Scientist: The target is a YabP/YqfC family sporulation protein from Bacillota: MESLVSALELPQDLCLGAAVITALGCRELTIENHKGILEYGPECIRVLSGMCRIKITGCDLVISYFNREAMKIEGRIREIIYE

The starting antibody Fv, with heavy (HC) and light (LC) chains each numbered sequentially, is: VH: QVQLVQSGAEVKKPGASVKVSCKASGYFDKFYAINWMRQAPGQGLEWMGWILVKNRETTYADKFQGRVTFTLDTSISTAYMELSRLRSDDTAVYYCARSFRSDGVNSSMKWGQGTLVTVSS VL: DVVMTQSPLSLPVTLGQPASISCRSSQSLLDSDGDSYLHWYLQKPGQSPQLLIYLASYPYWGVPDRFSGSGSGTDFTLKISRVEAEDVGVYYCMQDFQDSLTFGQGTKLEIK

A model of the two together, with the target as the first chain:
Amino acid sequence: MESLVSALELPQDLCLGAAVITALGCRELTIENHKGILEYGPECIRVLSGMCRIKITGCDLVISYFNREAMKIEGRIREIIYE
Amino acid sequence: QVQLVQSGAEVKKPGASVKVSCKASGYFDKFYAINWMRQAPGQGLEWMGWILVKNRETTYADKFQGRVTFTLDTSISTAYMELSRLRSDDTAVYYCARSFRSDGVNSSMKWGQGTLVTVSS
Amino acid sequence: DVVMTQSPLSLPVTLGQPASISCRSSQSLLDSDGDSYLHWYLQKPGQSPQLLIYLASYPYWGVPDRFSGSGSGTDFTLKISRVEAEDVGVYYCMQDFQDSLTFGQGTKLEIK
């Protein structure tokens, strides 16, 4: 029964190219389907996603992983803002 | 926001070498690529190549292959460009710029203020 | 070798009027991710180049909405809907597709 419902649904990010943001508490943030980094510093990282810019603020921010599919930001994350 | 500060202007004679430094306000992230460009007086921008922080792998534009060397000193967050066998048409403003490079992904560049190198007899 | 060709090379414009700059690449800049690796920079007099438009159409932070980019593959356009005095300078398109970077020749925008 439930298998047919799963086959009919597509994640919106696959259809629209939207970023997928996954937060693990306030210490770790993964961004998938990004279009690159616009700004990078220990208190502010700006990431391009489709027509939006995503601003991440905090302390001791570092990008620990970065490729075509995803990036991972670690540190003390305070805000995630769509600009 | 990272800042890139370059060394001061230099005057050189033909046949000499010049070494321009580019210091970042923070540590070199392993995903940085340090690009080098130049701009002759009244002319457009010309890419000279890059060096990857992660493994110090270099790519030199064909025009400069054999005359240019890029190096890094990560302990002081400084990149260097050395151009040898200078000619008068090497007179230009030389820029460094940081981009991000990993698995074929690039990003926007952040530019230094430029360094004027004058080559005259 | 990717050659970038800009047109026009000199662009005198009356204040408040629109401006348009063309950039053509000798090879496609379109990647499998659907983005074209073409960027627009402005070099104001006495300054380093500053990013205006990233990946053909995405404006950089703080760039006024009168600036827009369009195009894909080999043909690209930068538009300024209403030119202001602060827009004076040289505009460059730049490609960074794969393992090379190439700048266009530049377009000098002046107020006439």

Colleague: All structures and binding effects here are computed predictions, with no measurement behind them.

Scientist: What does the first candidate, LC P59T, do?

Colleague: Predicted affinity is essentially unchanged, so the starting design remains the baseline. This CDR-L2 position hydrogen-bonds to target R53 through its backbone, which threonine supplies just as proline does.

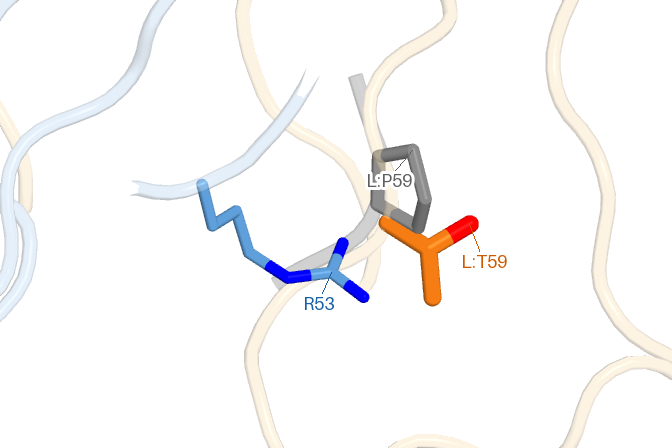
LC P59T beside target R53, with the old side chain gray, the new one orange and target residues blue. In every panel, a dashed line is a polar contact in that particular model; the text goes by what most predictions agree on, which may be fewer bonds.

Scientist: What about HC F31W, in CDR-H1?

Colleague: It is predicted to stabilize the complex and becomes the baseline. Tryptophan keeps phenylalanine's contacts with target I63, Y65 and F66, and its ring NH adds a hydrogen bond to the I63 backbone, a plausible source of the gain. CDR-H3 also picks up contacts with target G36, F66 and R68.

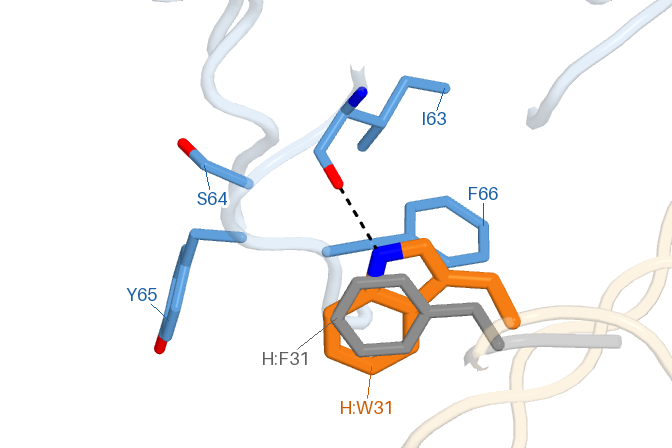
HC F31W with target I63, S64, Y65 and F66.

Scientist: And HC Y32T and S108A with LC Y37F?

Colleague: Predicted affinity decreases, so they are dropped. Alanine at HC 108 in CDR-H3 lacks the hydroxyl that bonded to the backbone of target I37 and L38. HC 32 loses a faint contact with target Y40, while LC 37 still grazes target R68. The missing serine hydroxyl is the likeliest cause, though it is not isolated.

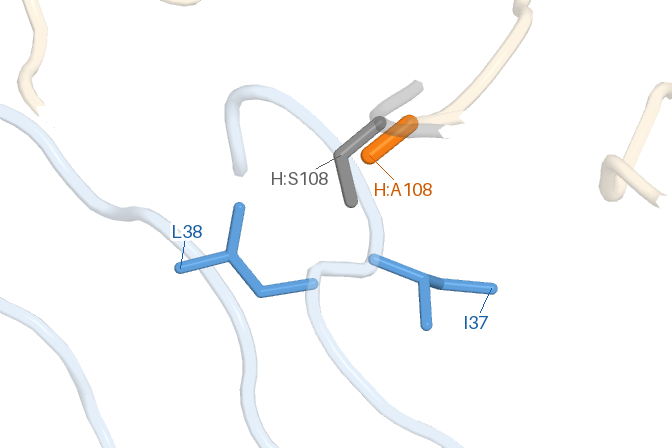
HC S108A with target I37 and L38.

Scientist: How does HC F100W fare with LC Y60M?

Colleague: The pair is expected to reduce affinity sharply. Tryptophan in CDR-H3 meets the same target residues, I37, Y40 and F66, but nearby loop contacts with target G36 and R68 disappear. In CDR-L2, methionine only brushes target L38, where tyrosine rested. Extra bulk, lost packing or both could be responsible.

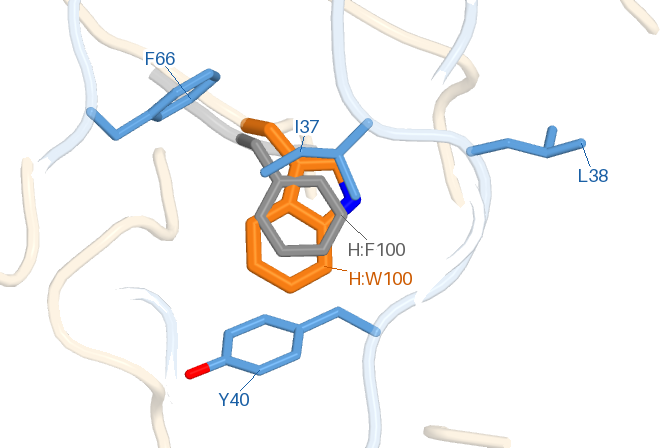
HC F100W with target I37, L38, Y40 and F66.

Scientist: What happens with HC W31Y and F100M?

Colleague: They are predicted to destabilize the complex, and the baseline stands. HC Y31 keeps target Y65 and F66 but loses both packing and hydrogen bonding to I63. HC M100 holds target I37 and Y40 without reaching F66. Together they seem to cover this hydrophobic patch less fully.

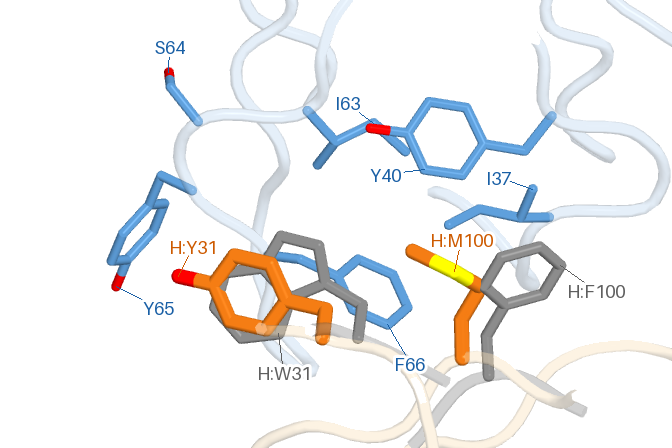
HC W31Y and F100M with target I37, Y40, I63, Y65 and F66.

Scientist: And HC G104N plus S107R, both in CDR-H3?

Colleague: Predicted affinity falls, so neither is kept. HC 104 loses its backbone hydrogen bond to target R68. Arginine at HC 107 bonds to the target K35 backbone but gives up serine's fit against G36 and I37, including a hydrogen bond. Small residues may suit this closely fitted loop better.

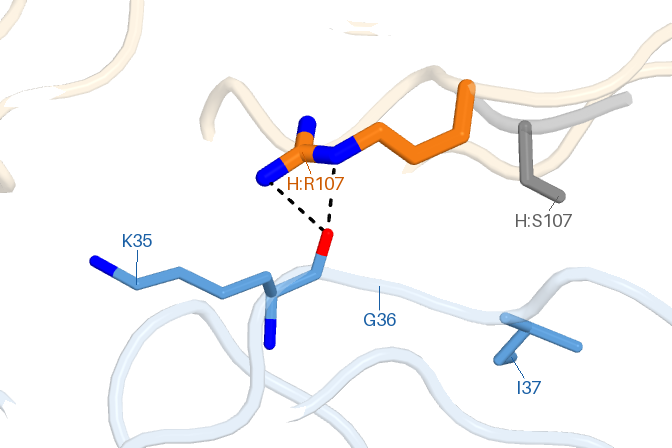
HC S107R with target K35, G36 and I37.

Scientist: What comes of HC F100Q with S102W?

Colleague: This candidate is predicted to destabilize the complex severely. Its binding position is too uncertain for new contacts to be read. Plausibly, polar glutamine replaces phenylalanine poorly against target I37, Y40 and F66, or bulky tryptophan cannot fit where serine bonded to the F66 backbone.

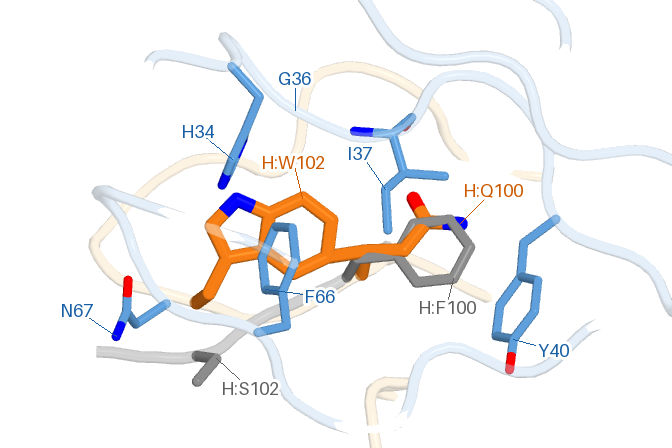
HC F100Q and S102W with target residues including I37, Y40 and F66.

Scientist: How about HC F100L with LC D33S?

Colleague: Predicted affinity increases, and both mutations join HC W31 in the baseline. Leucine preserves the hydrophobic contacts with target I37, Y40 and F66, while LC 33 in CDR-L1 sheds a marginal contact with target K35. HC W31 now meets target S64, HC Y32 lies against target Y40, and hydrogen bonding to the target I37 backbone shifts from HC S107 to the HC S108 backbone. The loops may settle better, but neither mutation can take sole credit.

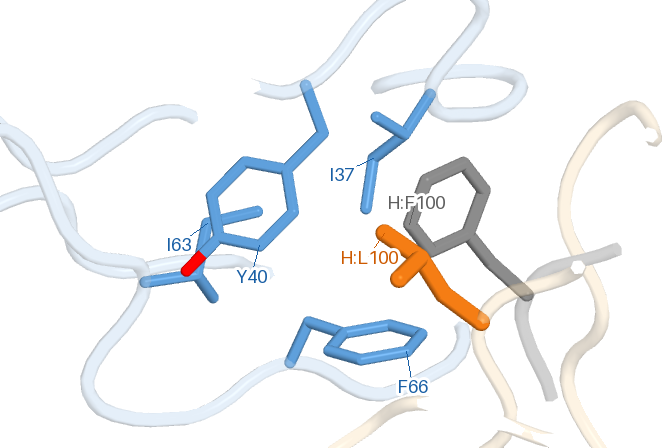
HC F100L with target I37, Y40, I63 and F66.

Scientist: What do HC D29N, W31Y and L100F do together?

Colleague: They are expected to enhance affinity, and all three enter the baseline. HC 31 again loses its bond to the target I63 backbone, but HC N29 now supplies one while still bonding to target Y40. Its amide can donate a hydrogen bond, which aspartate's carboxylate cannot. HC F100 also reaches target I63, and framework HC V2 pairs backbones with target Y40. Other residues thus appear to take over tryptophan's work, which may explain why tyrosine is acceptable this time.

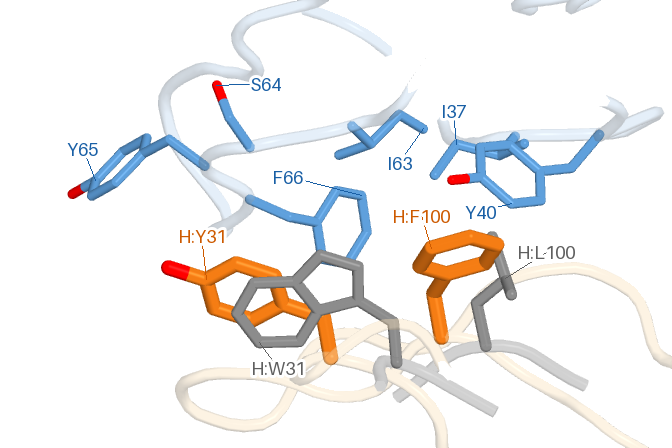
HC W31Y and L100F with target I37, Y40, I63, Y65 and F66.

Scientist: And HC Y31F, F100L and S102E?

Colleague: Predicted affinity decreases steeply. HC 31 and 100 keep their hydrophobic partners, but glutamate at HC 102 loses serine's bond to the target F66 backbone, and HC V2 leaves target Y40. Since HC F31 and L100 each appeared in earlier baselines, suspicion falls on the glutamate, without proof.

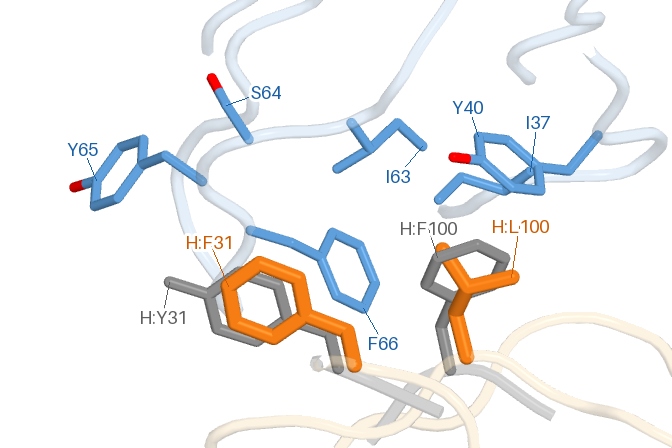
HC Y31F and F100L with target I37, Y40, I63, Y65 and F66.

Scientist: What does the reversion LC S33D do alone?

Colleague: Predicted affinity holds about level, so serine stays. Serine has no lasting target contact and aspartate only skims target R68, suggesting that this peripheral position matters little here.

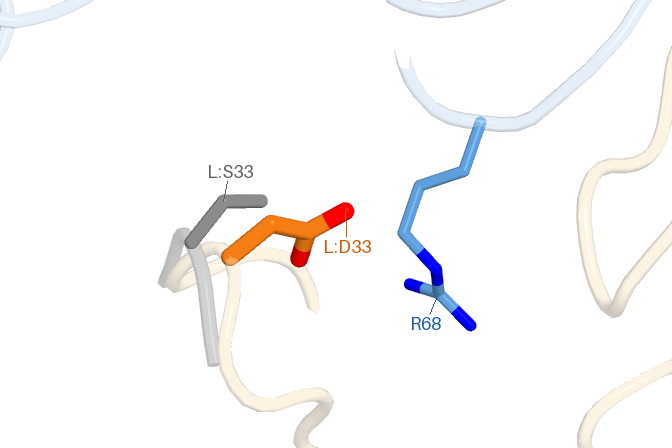
LC S33D with target R68.

Scientist: And HC D103G?

Colleague: It is expected to leave affinity much the same, and the baseline keeps aspartate. This CDR-H3 residue only brushes target N67 and R68, so there seems little to lose when glycine removes those contacts.

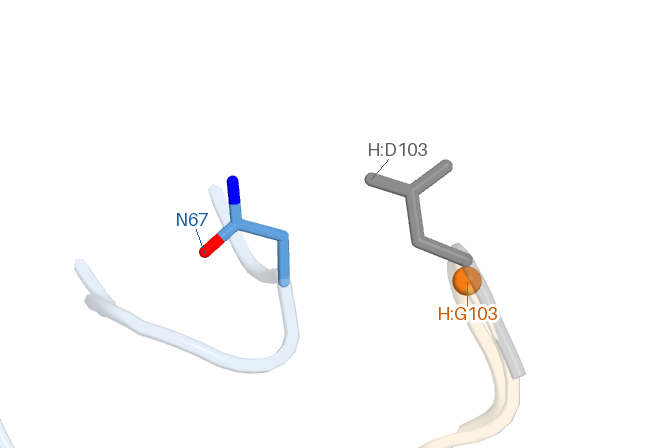
HC D103G with target N67.

Scientist: What about HC N29V with LC Y37E and Y60T?

Colleague: The combination is predicted to destabilize the complex strongly. HC V29 rests against target Y40 but cannot make asparagine's bonds to Y40 and the I63 backbone. The shorter LC T60 loses tyrosine's bond to the target L38 backbone and most of its packing, while LC 37 loses a slight contact with target R68. The missing hydrogen bonds probably contribute.

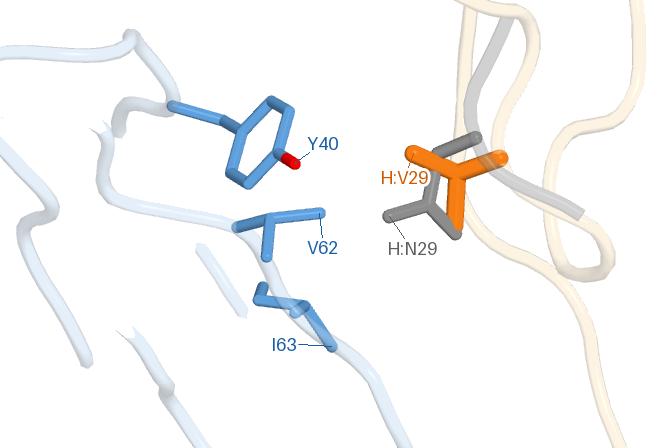
HC N29V with target Y40, V62 and I63.

Scientist: How does HC N29I fare with LC L55P and Y60Q?

Colleague: They are expected to reduce affinity greatly. No reliable bound arrangement emerges, so any explanation is tentative. Isoleucine lacks the hydrogen-bonding amide, proline might distort CDR-L2 where leucine met target K35, and glutamine removes the ring that covered target L38.

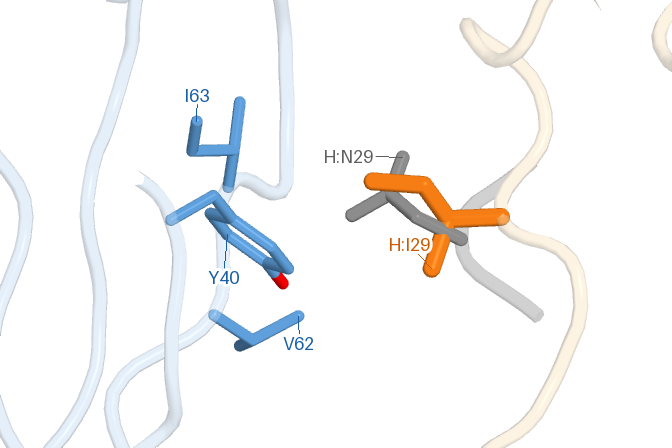
HC N29I with target Y40, V62 and I63.

Scientist: And HC Y31M by itself?

Colleague: Predicted affinity decreases by a wide margin, so tyrosine stays. Methionine keeps target F66 but trades Y65 for I37, Y40 and I63. The binder shifts, and both HC V2 and N29 lose their hydrogen bonds to target Y40. An aromatic ring against target Y65 appears to position the binder in a way that a flexible hydrophobic chain does not.

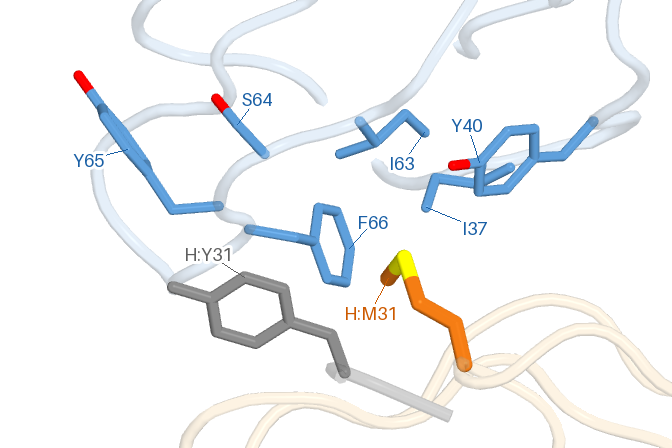
HC Y31M with target I37, Y40, I63, Y65 and F66.

Scientist: Which design is best overall?

Colleague: The ninth candidate, which differs from the start by HC D29N, HC F31Y and LC D33S. Its predicted affinity is far higher than the starting design's, and its interface is modelled with confidence. Its sequence is: VH: QVQLVQSGAEVKKPGASVKVSCKASGYFNKYYAINWMRQAPGQGLEWMGWILVKNRETTYADKFQGRVTFTLDTSISTAYMELSRLRSDDTAVYYCARSFRSDGVNSSMKWGQGTLVTVSS VL: DVVMTQSPLSLPVTLGQPASISCRSSQSLLDSSGDSYLHWYLQKPGQSPQLLIYLASYPYWGVPDRFSGSGSGTDFTLKISRVEAEDVGVYYCMQDFQDSLTFGQGTKLEIK

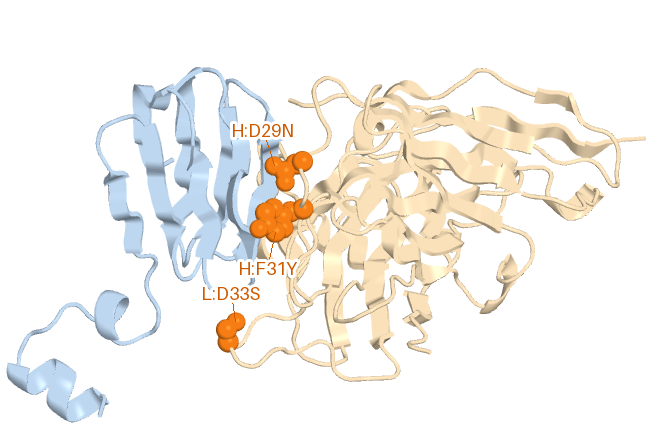
The whole final complex, with the target pale blue, the binder pale orange and side chains that differ from the start as orange spheres.

Scientist: So what does this target want from a binder?

Colleague: The predictions favor covering the hydrophobic patch of target I37, Y40, I63, Y65 and F66 with an aromatic residue at HC 31 and phenylalanine or leucine at HC 100. They also favor hydrogen bonds to the backbone of the target's strands: HC N29 or W31 to I63, HC S102 to F66, HC S108 to I37, and LC Y60 to L38. Around these, acidic LC D31 and D35 form salt bridges with target R68 and K35, respectively, though no candidate tests them. LC 33 and HC 103 look tolerant.

The clearest thing to avoid is methionine at HC 31. On evidence from combined mutations only, the predictions also disfavor aliphatic residues at HC 29, tryptophan, methionine or glutamine at HC 100, larger residues at HC 102, 104 and 107, and the loss of HC S108 or LC Y60.